Client: The target is UPF0178 protein Bcer98_3021 from Bacillus cytotoxicus: MQNISKILVDADACPVKDEIVQIGTKFHVEILFVASYAHRSRKQQGNWIYVDSEQDEVDFYIYKHAKATDLVITQDMGLAGLLVKKGVYVLSPRGKFVTDEQMDTILYSRYVSAKLRRQGTYTKGPKSFSKQDRQSFLTSLEKILSNYKGIL

The starting minibinder is: MEVLDKLVRYAIRNADYMPGDFSDIAMTIVKAVEEGEEPPEEDLQELLSILKGRKEFLENEIEEDGGDTEELEEALENLKEIIEEYKEAIS

In silico complex, binder last:
């Protein structure tokens, strides 16, 4: 069975939470938002799991609980690199499906950028999250869930 | 093995400072332990060699870097602690 069992979301600073709820509900896929207690606030839609606010606790929780039948939404490329090695599907909030083949290039590019910044060389930071990014995410998530849910 | 969890956390946190291939062998070992199996000795020794190589890589980066090395120094110190715990765990 090629169905996505659940969606785990790295929810700290995730810009597409509403979109995830909308599309996940449409396809009847369980959604778990994982966040630190530091980001616990007003009533929020969906199922939330709160972990200690220590560094990396959200990412580690996702790493430990994600299975190969799951989709993880995260912009953390260190986490993504480990998840793809576990056979977990990874989608960035900007709508990019992350594969193991891409990880070496992604991580090396980030290493080079970090090194250049430490040496005082200008590097271009990430672009602001745009309307096009949001649309790309919606399209990608819907496509993934349609393909793995079969005929809807 | 608790040190493998620390290594996973380290890898997530420090991905920007260390390009490399340690994740393949590390994930092989983690999977074996999660399944209740003992990892092969050769895999355990290969991971140790990779970790030592990453330690040397960070040491060289800090020595050659002309700028702000505080984050690299923190990553190196954490890696040294993991290496010592790992050595003890596989001895």

Consultant: Every structure and change in binding I describe is predicted, not measured.

Client: Assess whether the binder mutation D65E damages binding.

Consultant: It probably does; predicted binding seems to suffer. Either acid at this loop position forms a salt bridge with target R118. Elsewhere, binder I12 loses target G78 and binder P19 loses target Y108, so the longer side chain may shift the fit. The start remains the working design.

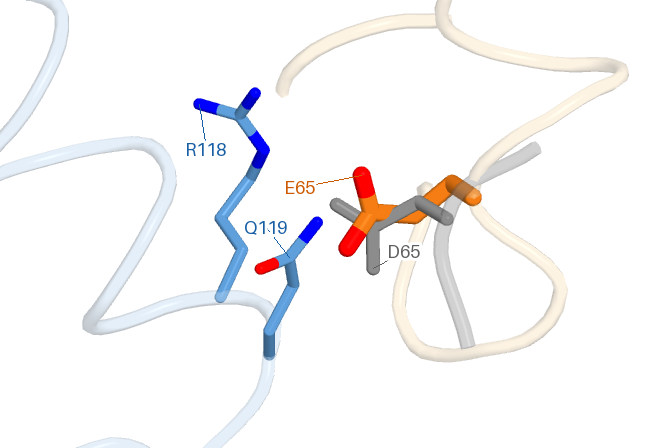
Binder D65E beside target R118 and Q119, with the old side chain gray, the new one orange and target residues blue. The close-ups each come from a single predicted structure, whose polar contacts are dashed; the text follows the consensus of the predictions, so the two can differ.

Client: What's M18L+S23Y+D24E+D68N likely to do to binding?

Consultant: Likely enhance it slightly. In binder helix 2, S23 only grazes the target, whereas Y23 lies against target G78, G81, L82 and L107, where the glycines plausibly leave room for a ring. Binder E24 still meets target K85, without the salt bridge. In the binder's loops, position 18 stays peripheral and 68 loses a faint contact with target R118. No mutation earns sole credit, and all four enter the working design.

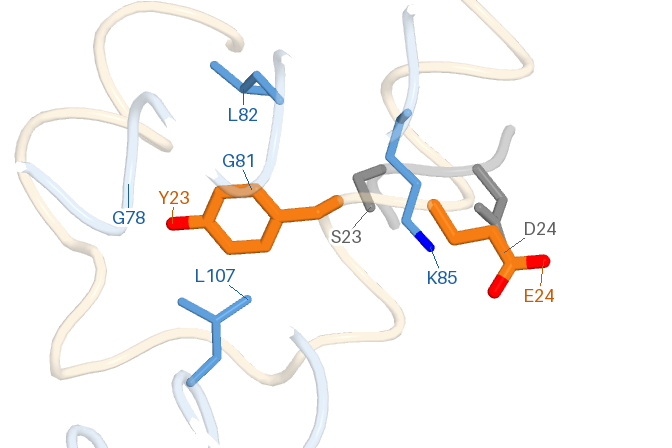
S23Y and D24E with target G78, G81, L82, K85 and L107.

Client: Could you check whether L18M+N68D gives the target a stronger partner than the working design?

Consultant: No, a weaker one is predicted. Both restored residues make only glancing contacts, while binder R9 loses target D56 and binder A11 loses target L82. This suggests that binder L18, N68 or both help indirectly, and both stay.

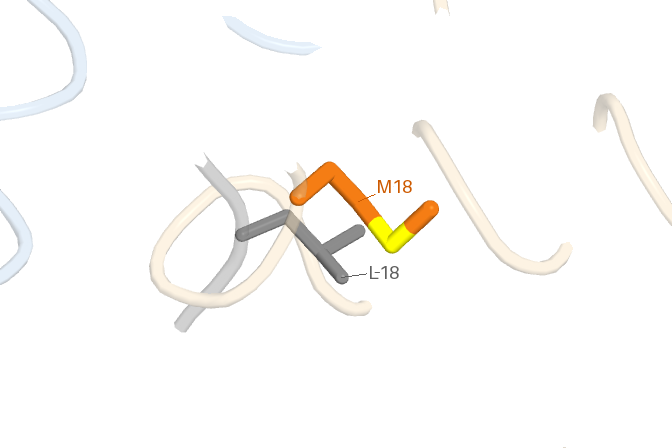
L18M, with no target residue near enough to draw.

Client: I need a binder at least as good as the working design. Does R9H+R13Q clear that bar?

Consultant: Yes, it's predicted to match it. The helix 1 arginines form salt bridges with target D56, and R9 also with target E57. Their replacements hydrogen-bond to D56 and keep the same packing, so neutral polar groups apparently suffice here. With no gain, the arginines stay.

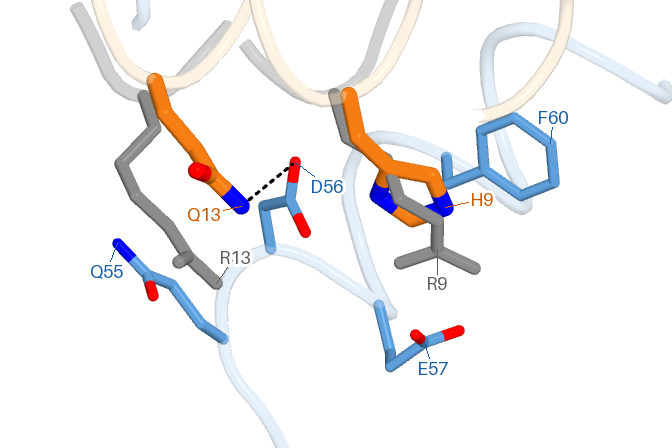
R9H and R13Q with target Q55, D56, E57 and F60.

Client: Assess whether E24Y damages binding.

Consultant: It doesn't; predicted binding is stable. Binder E24 rests against target K85, which the tyrosine only brushes. Binder Y23 picks up contact with that lysine, perhaps compensating. The working design keeps E24.

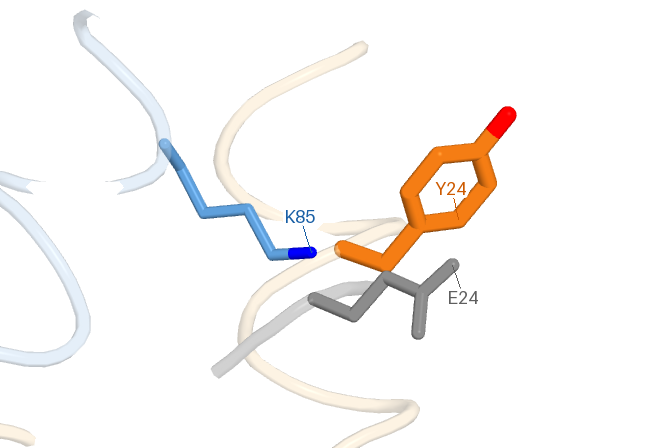
E24Y beside target K85.

Client: What's V8W+L18E likely to do to binding?

Consultant: Likely diminish it greatly. In helix 1, V8 sits against target F60 and Y63; tryptophan keeps Y63 but trades F60 for target L82. Binder E18 loses leucine's light contact with target L107 and Y111. Excess bulk, a charge near hydrophobic surface, or both could be responsible. Neither mutation is kept.

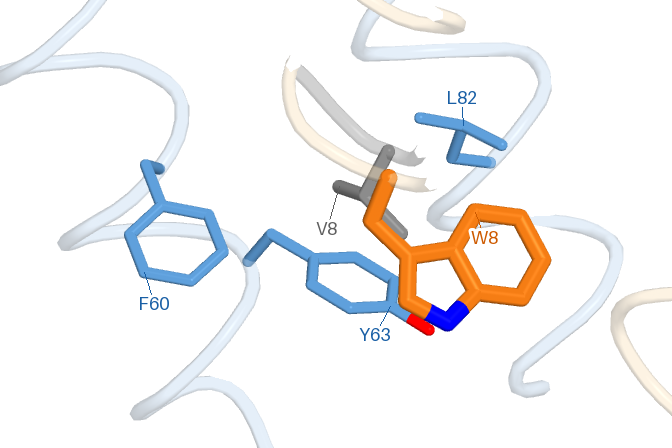
V8W with target F60, Y63 and L82.

Client: Could you check whether V8A+K31L gives the target a stronger partner?

Consultant: Yes, a slightly stronger one is predicted. Binder A8 keeps target Y63 but loses F60. In helix 2, L31 gives up lysine's hydrogen bond to the backbone of target K85. Those losses don't explain a gain, though binder I12 now reaches target L79, perhaps reflecting closer seating. This mutant becomes the working design.

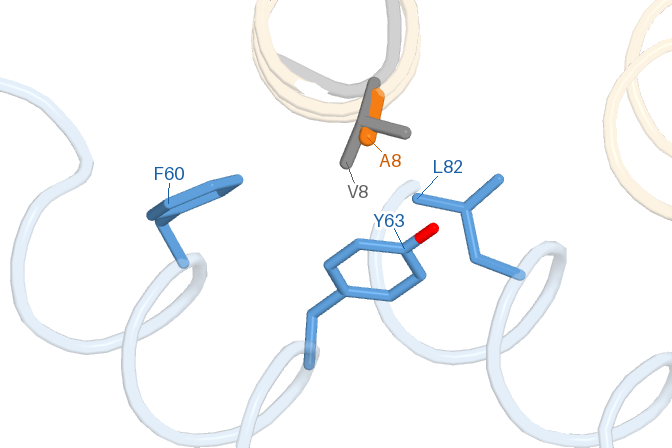
V8A with target F60, Y63 and L82.

Client: I need something no worse than that. Does A8E+R9V+A15Q+E24Y qualify?

Consultant: No, it's predicted to fall far short. The mutant has no reliable modelled placement, so its contacts are unknown. E8 would put charge against target Y63, V9 cannot keep arginine's salt bridges with target D56 and E57, and Q15 may crowd a loop position near target G78 and R110. E24Y was tolerated alone, making the others likelier culprits. None carries forward.

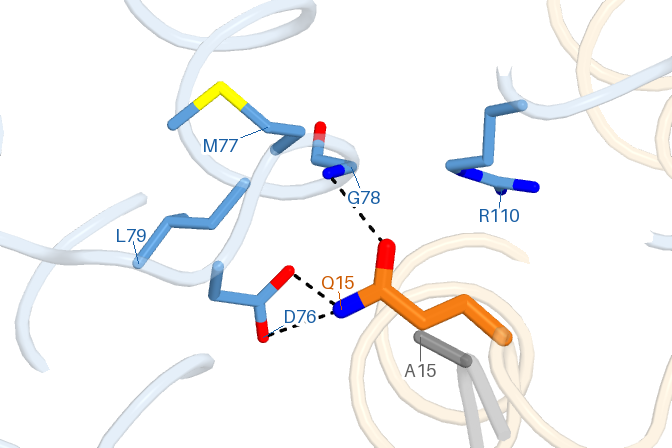
A15Q with target D76, M77, G78, L79 and R110, the old binder overlaid on the new pose.

Client: Assess whether Y23S+E24D+M27E+G66E damages binding.

Consultant: It does; predicted binding suffers badly. With no dependable bound arrangement, I can only infer why. S23 removes the ring covering target G78 and G81. E27 puts charge where methionine, also in helix 2, lies against target Y63, L82, K85 and K86, and burying an acid is costly. The binder's loop residue G66 has no lasting contact to lose. The effects can't be separated, and the working design stands.

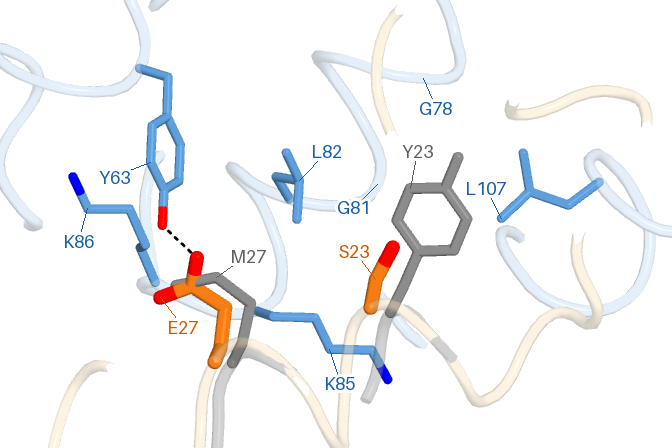
M27E and Y23S with target Y63, G78, G81, L82, K85, K86 and L107.

Client: What's A26L likely to do to binding?

Consultant: Likely enhance it. In helix 2, A26 makes no consistent target contact, and leucine just grazes target L82. Meanwhile, binder D16 gains packing against target R110, and binder Y17 switches from packing to hydrogen bonding with target R118. Leucine may fill space beside the interface and settle the neighbouring loop. It joins the working design.

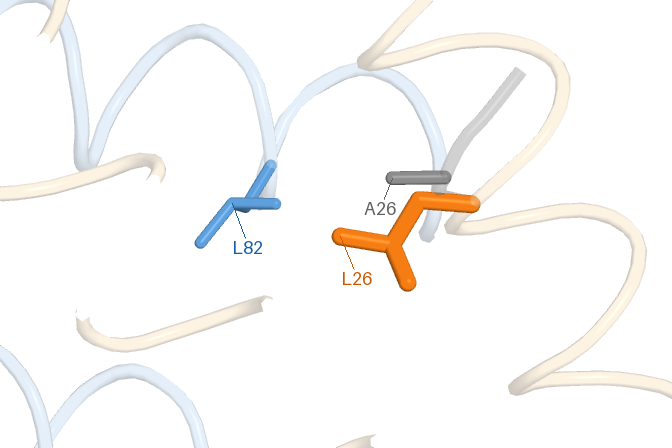
A26L beside target L82.

Client: Could you check whether G67L makes a stronger partner?

Consultant: No, an equivalent one is predicted. Either residue in this loop only skims target R118. Binder E64 and D65 gain salt bridges with target K115, but binder Y17 loses its hydrogen bond to R118, so the rearrangements may cancel out. G67 stays.

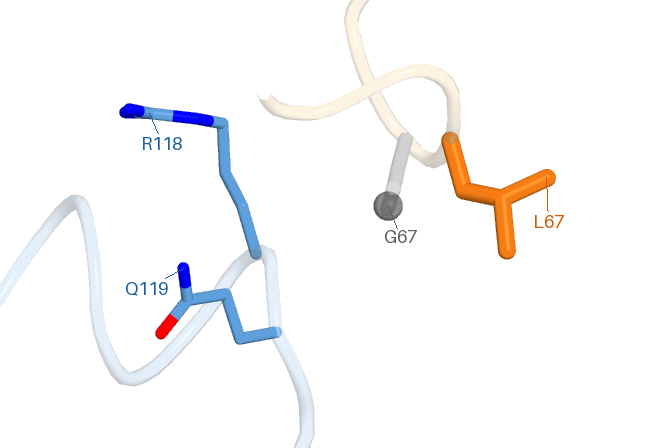
G67L with target R118 and Q119.

Client: I need to at least equal the working design. Does E24D+K87E manage that?

Consultant: Yes, it's expected to match it. Either acid at binder position 24 pairs with target K85 while sitting near the like charge of target D100, so length seems unimportant. Position 87, in helix 4, doesn't engage the target either way. Neither mutation is adopted.

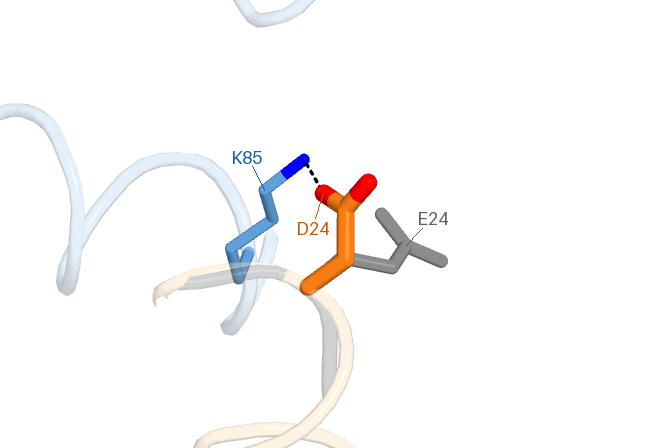
E24D beside target K85.

Client: Assess whether A8V damages binding.

Consultant: It doesn't; modelled binding holds steady. Valine keeps target Y63 and regains F60, and binder R9 recovers a salt bridge with target D56, without net benefit. Both small side chains seem to fit, hinting that K31L supplied the earlier slight gain, although the background now differs. A8 stays.

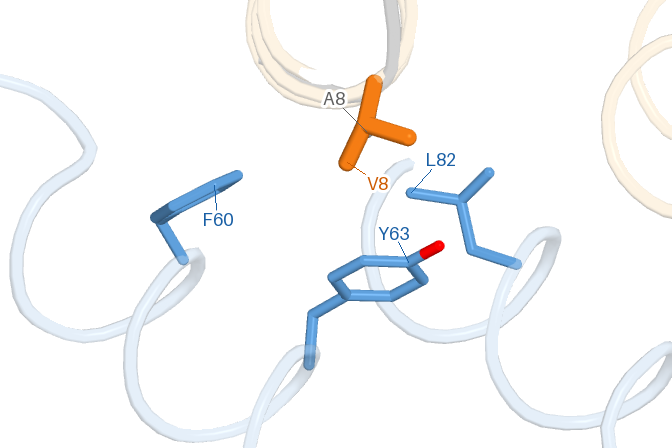
A8V with target F60, Y63 and L82.

Client: What's A11G+Y23F likely to do to binding?

Consultant: Likely diminish it slightly. Binder F23 keeps tyrosine's packing partners, whereas G11 loses alanine's contact with target L82 and may loosen helix 1. That points toward the glycine, but the missing hydroxyl could matter too. Binder E24 also loses its salt bridge with target K85, and binder E61 its hydrogen bond to target Y111. The working design is unchanged.

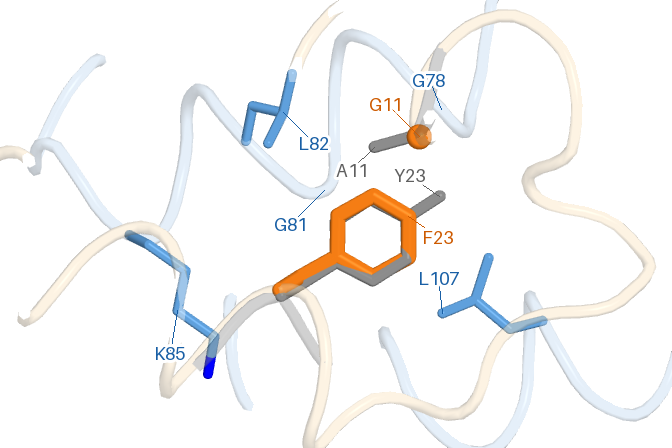
Y23F and A11G with target G78, G81, L82, K85 and L107.

Client: Which design is best overall?

Consultant: The one carrying V8A+M18L+S23Y+D24E+A26L+K31L+D68N, which has a confidently modelled interface and is predicted to bind far better than the start: MEVLDKLARYAIRNADYLPGDFYEILMTIVLAVEEGEEPPEEDLQELLSILKGRKEFLENEIEEDGGNTEELEEALENLKEIIEEYKEAIS

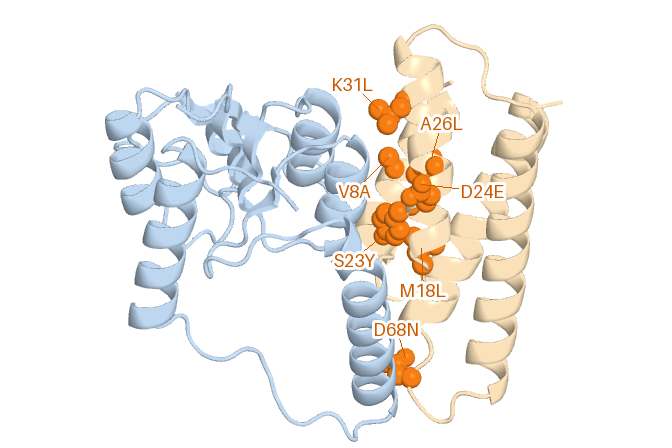
The final complex, with the target pale blue, the binder pale orange and side chains that differ from the start as orange spheres.

Client: What does this target want from a binder?

Consultant: The predictions favor hydrophobic coverage around target L82. The binder supplies it with A11, I12, M27 and an aromatic ring at 23 over target G78 and G81, supported by L26, the only mutation to improve predicted binding alone. Binder position 8, facing target Y63, suits alanine or valine. Binder L18, L31 and N68 are favored too, though only tested in combinations.

Around that patch, the predictions favor complementary polar groups. Binder positions 9 and 13 accept arginines or neutral hydrogen-bonding side chains near target D56. The binder's acids D5, D16, E24, E61 and D65 meet target K64, R110, K85, K115 and R118, respectively. Binder F57 and E61 cover target Y111, while binder Y17, N68 and L72 surround target R118.

Avoid lengthening binder D65, tentatively. The other warnings come from combined mutations, so they are inferences: avoid bulk or charge at 8, a larger residue at 15, valine at 9, acids at 18 or 27, glycine at 11, and losing the ring at 23.